Q: The target is an AraC effector-binding domain-containing protein from Bacillales: MDNCTLITKPAFNLVGISYCGPYSTFPDEAIRLQTEFLARKHELNVEMKSSLLYSPYFGNEVFATYWACFEVAHMESIPKGMVQFIIPERTYAMVTCTNKRIGEGYEQLTSWMNEQKLLKRENAVSLEIFYMDEHLEEEPVDLLIPILEQ

The starting design is a 71-residue minibinder: MDLYNNSFRDVAPELREVKKRIAGYSKEEKDEEIYKVAERFVRELAEENGVPKLDEPVVSQLADVIKKFLK

Where do they meet?

A: Mostly along the target's strands and loops. The binder's opening loop pairs with the backbone of target Gly59, helix 2 lies against target Phe58 and Val125, and helix 3 covers target Cys20 to Pro22. All structures and outcomes here are computed predictions, with no binding measurements behind them.

Q: Does the mutant with lysine in place of Leu15 outperform our baseline, the starting design?

A: No, it is predicted to underperform badly. Leu15, in helix 1, only grazes target Val62, and the mutant has no reliable pose. So little contact hardly explains the loss, though a charge might disturb the binder's own packing.

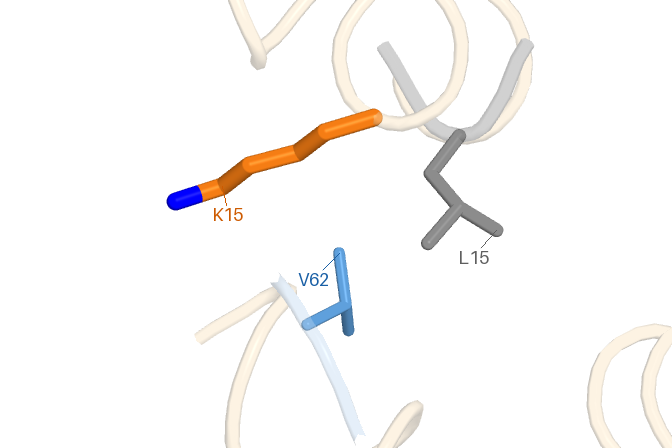
Lysine (orange) in place of Leu15 (gray), overlaid on the earlier pose, with target Val62 in blue. The close-ups each come from a single predicted structure, whose polar contacts are dashed; some don't hold up in repeat predictions, and the text doesn't count them.

Q: What's the binding outcome of arginine in place of Met1?

A: No meaningful predicted shift. Met1, at the tip of the opening loop, rests on target Tyr66, while arginine finds no lasting partner. That contact seems dispensable in this baseline.

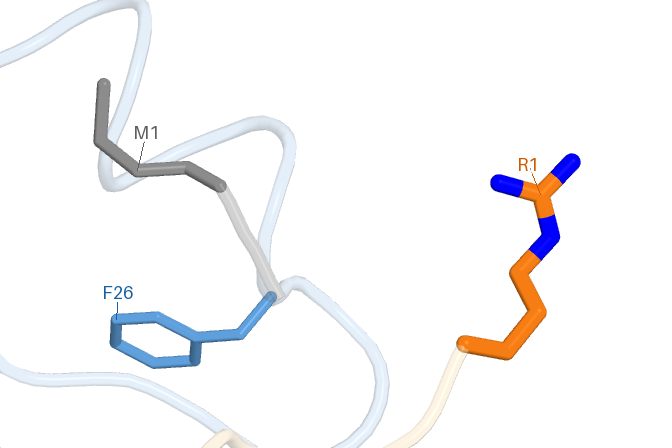
Arginine in place of Met1, with target Phe26.

Q: What happens to binding when the binder carries isoleucine in place of Asn49?

A: It is expected to stay level. Asn49, in helix 2, hydrogen-bonds to target Arg90 and the backbone of target Asn123 and Val125. Isoleucine cannot make those bonds, but its packing against target Phe85 and Val125 may compensate.

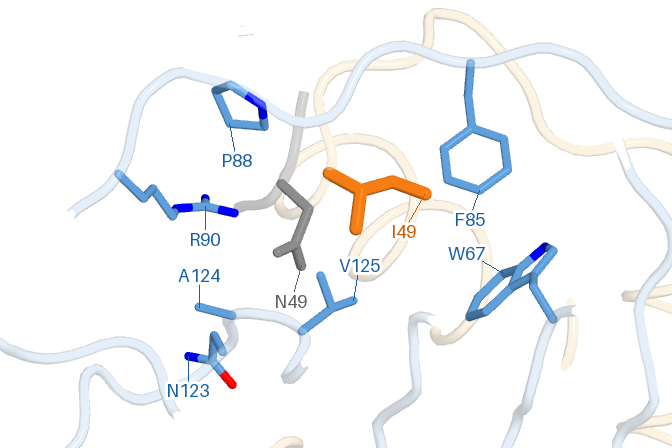
Isoleucine in place of Asn49, with target Phe85, Arg90 and Val125.

Q: Does tyrosine in place of Val65 outperform the baseline?

A: No, it underperforms in the prediction. Val65, in helix 3, sits against target Gly21 and Pro22, and the mutant cannot be placed with confidence. The ring may be too large for so close an approach.

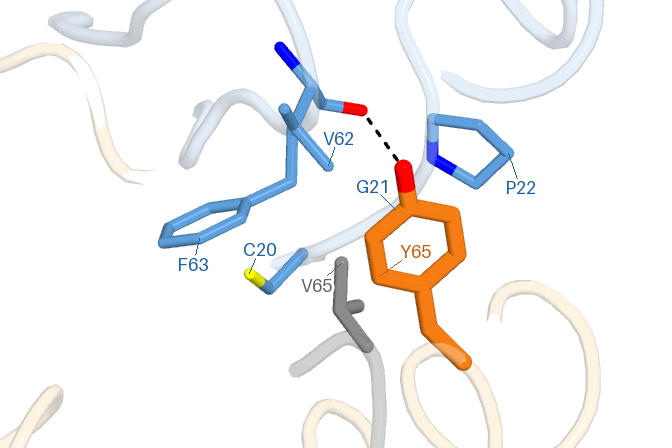
Tyrosine in place of Val65, with target Gly21 and Pro22.

Q: What's the outcome of glutamine in place of Val51?

A: A large predicted improvement. Val51, in the loop after helix 2, touches target Phe85. Glutamine keeps that contact, packs against target Ile86 and hydrogen-bonds to its backbone. A longer side chain ending in an amide seems to suit this strand's accessible backbone. Binder Asp55 also trades contact with target Val83 for a hydrogen bond to target Trp67. This mutant becomes the baseline.

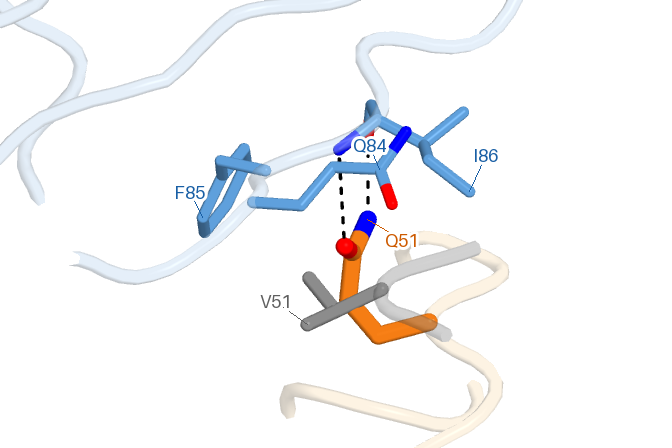
Glutamine in place of Val51, with target Phe85 and Ile86.

Q: What happens with tryptophan in place of Asn49?

A: Predicted binding deteriorates sharply. The ring meets target Trp67, Phe85, Ile87 and Val125, but asparagine's hydrogen bonds go, and binder Gln51 and Pro52 stop packing against target Ile86. Its bulk probably displaces the neighbouring loop.

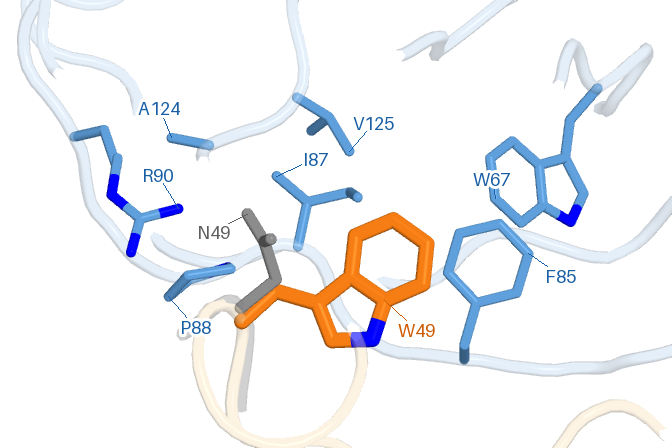
Tryptophan in place of Asn49, with target Trp67, Phe85 and Ile87.

Q: Does isoleucine in place of Leu45 bind better than the baseline?

A: Yes, it is predicted to, and it is carried forward. This helix 2 position keeps its contact with target Phe58 and adds target Asn123, while binder Glu48 gains target Ala124. Branching nearer the backbone may give a snugger fit, although binder Asp2 loses a backbone hydrogen bond to target Tyr23.

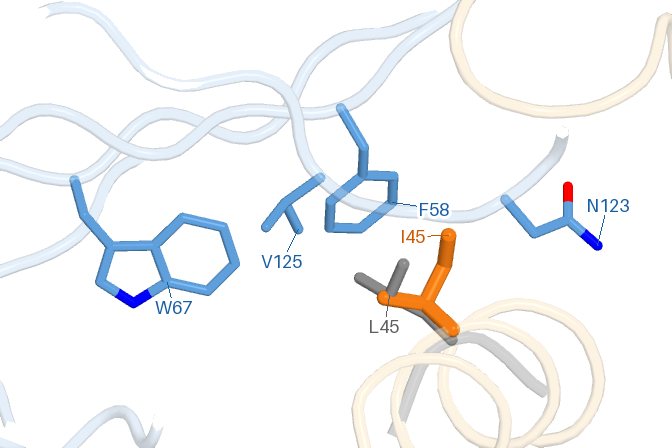
Isoleucine in place of Leu45, with target Phe58 and Asn123.

Q: What comes of serine in place of Leu62?

A: A large reduction in modelled binding. Leu62, in helix 3, lies against target Cys20 and Phe63, and with serine no dependable pose emerges. A small polar side chain presumably cannot cover that hydrophobic patch.

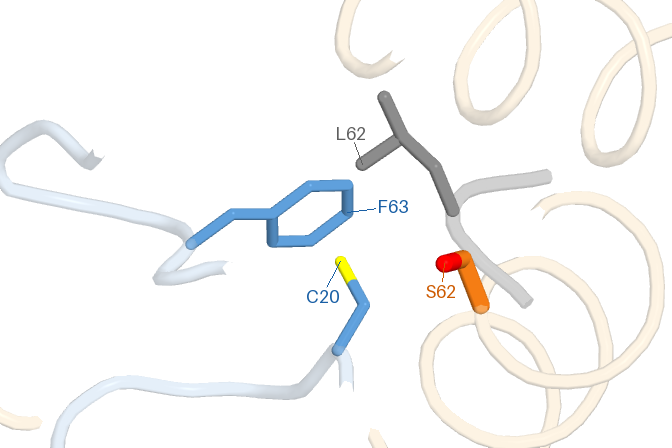
Serine in place of Leu62, with target Cys20 and Phe63.

Q: How does binding respond to asparagine in place of Val65?

A: It is expected to deteriorate greatly. Valine's packing gives way to glancing contact with target Tyr19 through Pro22. The pose shifts, and binder Ser7 loses its backbone pairing with target Gly59. Together with tyrosine, this suggests the position needs something both compact and nonpolar.

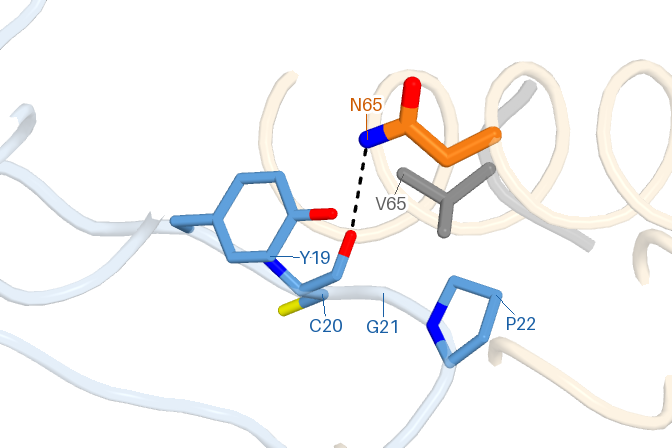
Asparagine in place of Val65, with target Tyr19 through Pro22.

Q: Does phenylalanine in place of Met1 outperform the baseline?

A: No, it is predicted to underperform. Beyond methionine's contact with target Tyr66, it reaches target Tyr23, Phe26, Tyr57 and Ala64, and its backbone bonds to target Glu128. Binder Asn5 gains hydrogen bonds too, so the contacts don't explain the decline.

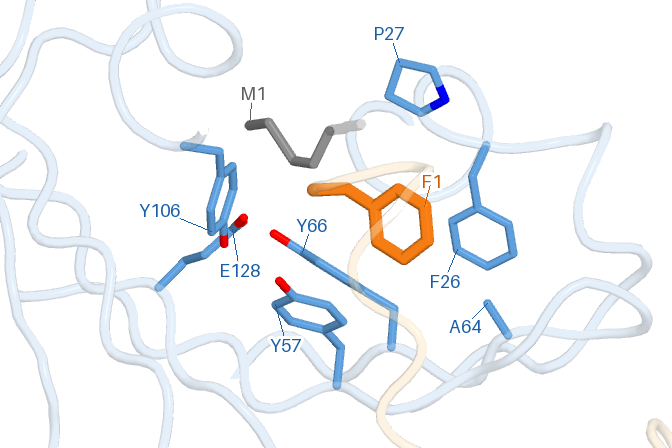
Phenylalanine in place of Met1, with target Phe26, Tyr57 and Tyr66.

Q: What's the binding outcome of lysine in place of Pro57?

A: A predicted improvement. Pro57, in helix 3, has no steady partner, whereas lysine hydrogen-bonds to the backbone of target Ser18, and binder Asp55 also gains a bond to that serine. A long, flexible donor probably spans a gap that proline cannot. The substitution joins the baseline.

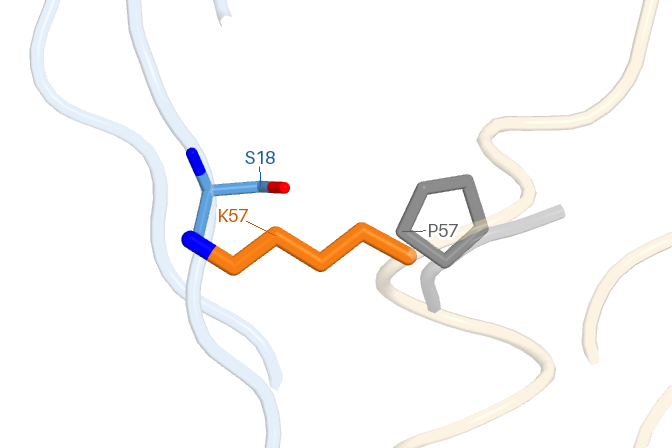
Lysine in place of Pro57, with target Ser18.

Q: What happens when the binder carries asparagine in place of Asp2?

A: Computed binding stays level. In the opening loop, Asp2 makes a backbone hydrogen bond to target Tyr57 and touches target Tyr106; asparagine only brushes target Tyr23 and Gly103. Binder Tyr4 picks up the Tyr106 contact, perhaps offsetting the loss.

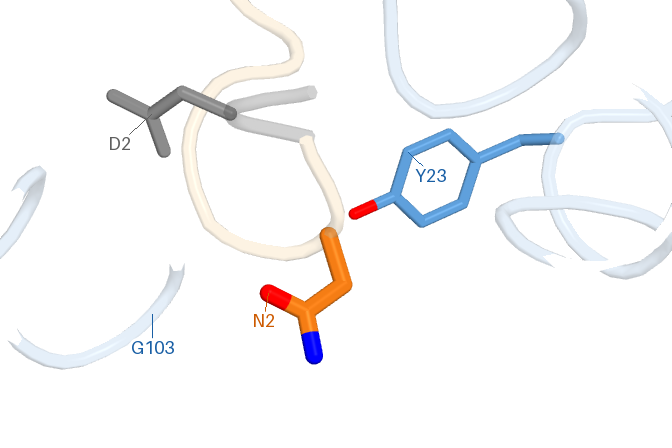
Asparagine in place of Asp2, with target Tyr23 and Gly103.

Q: Does aspartate in place of Asn49 beat the baseline?

A: No, they are predicted to perform alike, so asparagine stays. Aspartate gives up the hydrogen bonds to the target's backbone, but still touches target Val125 and forms a salt bridge with target Arg90. That may be an even trade.

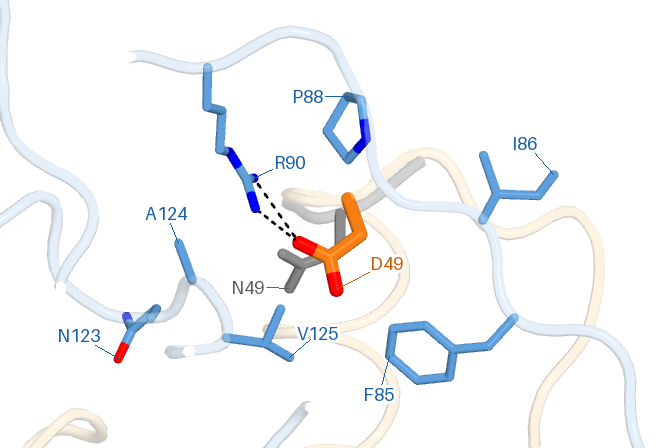
Aspartate in place of Asn49, with target Arg90 and Val125.

Q: What results from glycine in place of Met1?

A: A reduction in predicted binding. In this baseline Met1 nestles among target Phe26, Tyr57, Ala64 and Tyr66. Glycine holds no stable contact, and binder Asp2 loses its partners too. Removing the side chain may loosen the start of the loop.

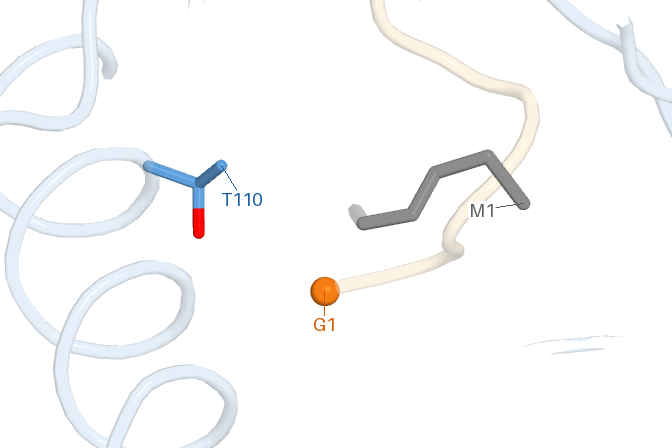
Glycine in place of Met1, with target Thr110.

Q: What happens to binding with threonine in place of Asn49?

A: It is expected to deteriorate. Threonine touches target Phe85 and pairs backbone to backbone with target Ile86, but loses the bonds to target Arg90, Asn123 and Val125. Polarity alone seems insufficient without asparagine's reach.

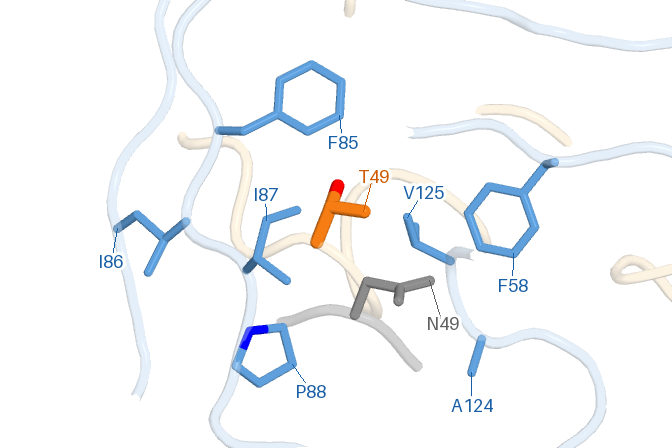
Threonine in place of Asn49, with target Phe85 and Ile86.

Q: Does isoleucine in place of Asn49 outperform the present baseline?

A: No, here it is predicted to underperform. It again exchanges hydrogen bonds for packing against target Phe85 and Val125, but now binder Glu48 also loses a salt bridge to target Arg121, and the opening loop's contacts rearrange. Those changes may be why a substitution that is neutral in the starting design is costly here.

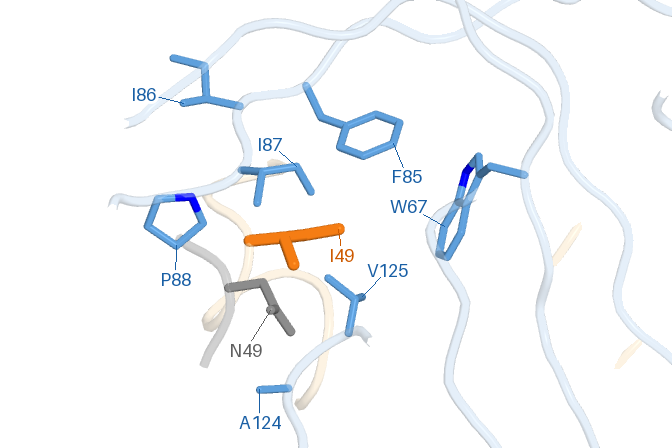
Isoleucine in place of Asn49, with target Phe85, Ile86 and Val125.

Q: What's the outcome of tyrosine in place of Asp55?

A: A predicted reduction. From the loop before helix 3, Asp55 hydrogen-bonds to target Ser18 and Trp67. Tyrosine merely leans on that tryptophan, suggesting that a small acceptor linking the two strands is worth more than a ring.

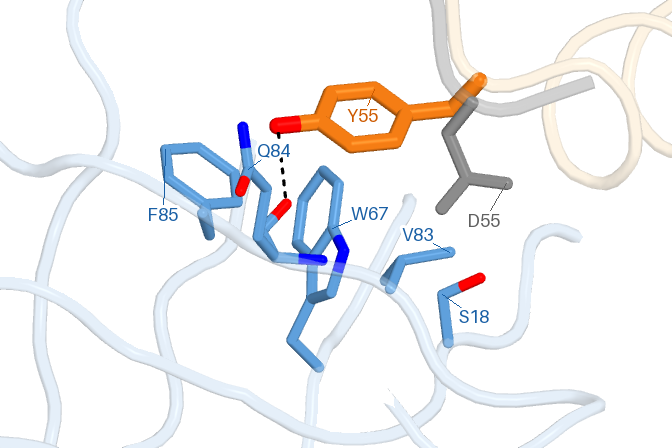
Tyrosine in place of Asp55, with target Ser18 and Trp67.

Q: Which design comes out best overall?

A: The one with glutamine in place of Val51, isoleucine in place of Leu45 and lysine in place of Pro57. Its interface is confidently modelled, and its predicted binding is far better than the starting design's.

Its sequence is: MDLYNNSFRDVAPELREVKKRIAGYSKEEKDEEIYKVAERFVREIAEENGQPKLDEKVVSQLADVIKKFLK

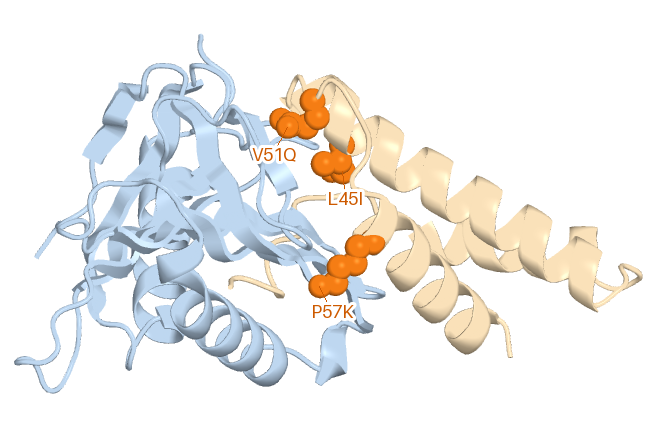
The final complex, with the target pale blue, the binder pale orange, and binder Ile45, Gln51 and Lys57 as orange spheres.

Q: So what does this target want from a binder?

A: The predictions favor close-fitting nonpolar side chains on the helices: Ile45 against target Phe58, Leu62 against target Cys20 and Phe63, and Val65 against target Gly21 and Pro22. Binder Ser7 and Phe8 add backbone pairing with target Gly59, though neither is varied.

Around these, they favor polar groups that reach the target's backbone, as Asn49, Gln51 and Lys57 do, plus Asp55 between target Ser18 and Trp67. Position 49 also accepts aspartate beside target Arg90.

They disfavor lysine at binder position 15, serine at 62, bulk or polarity at 65, tyrosine at 55, and tryptophan, threonine or, depending on the baseline, isoleucine at 49. At position 1, methionine fares better than either glycine or phenylalanine, and phenylalanine shows that extra contacts alone need not improve predicted binding.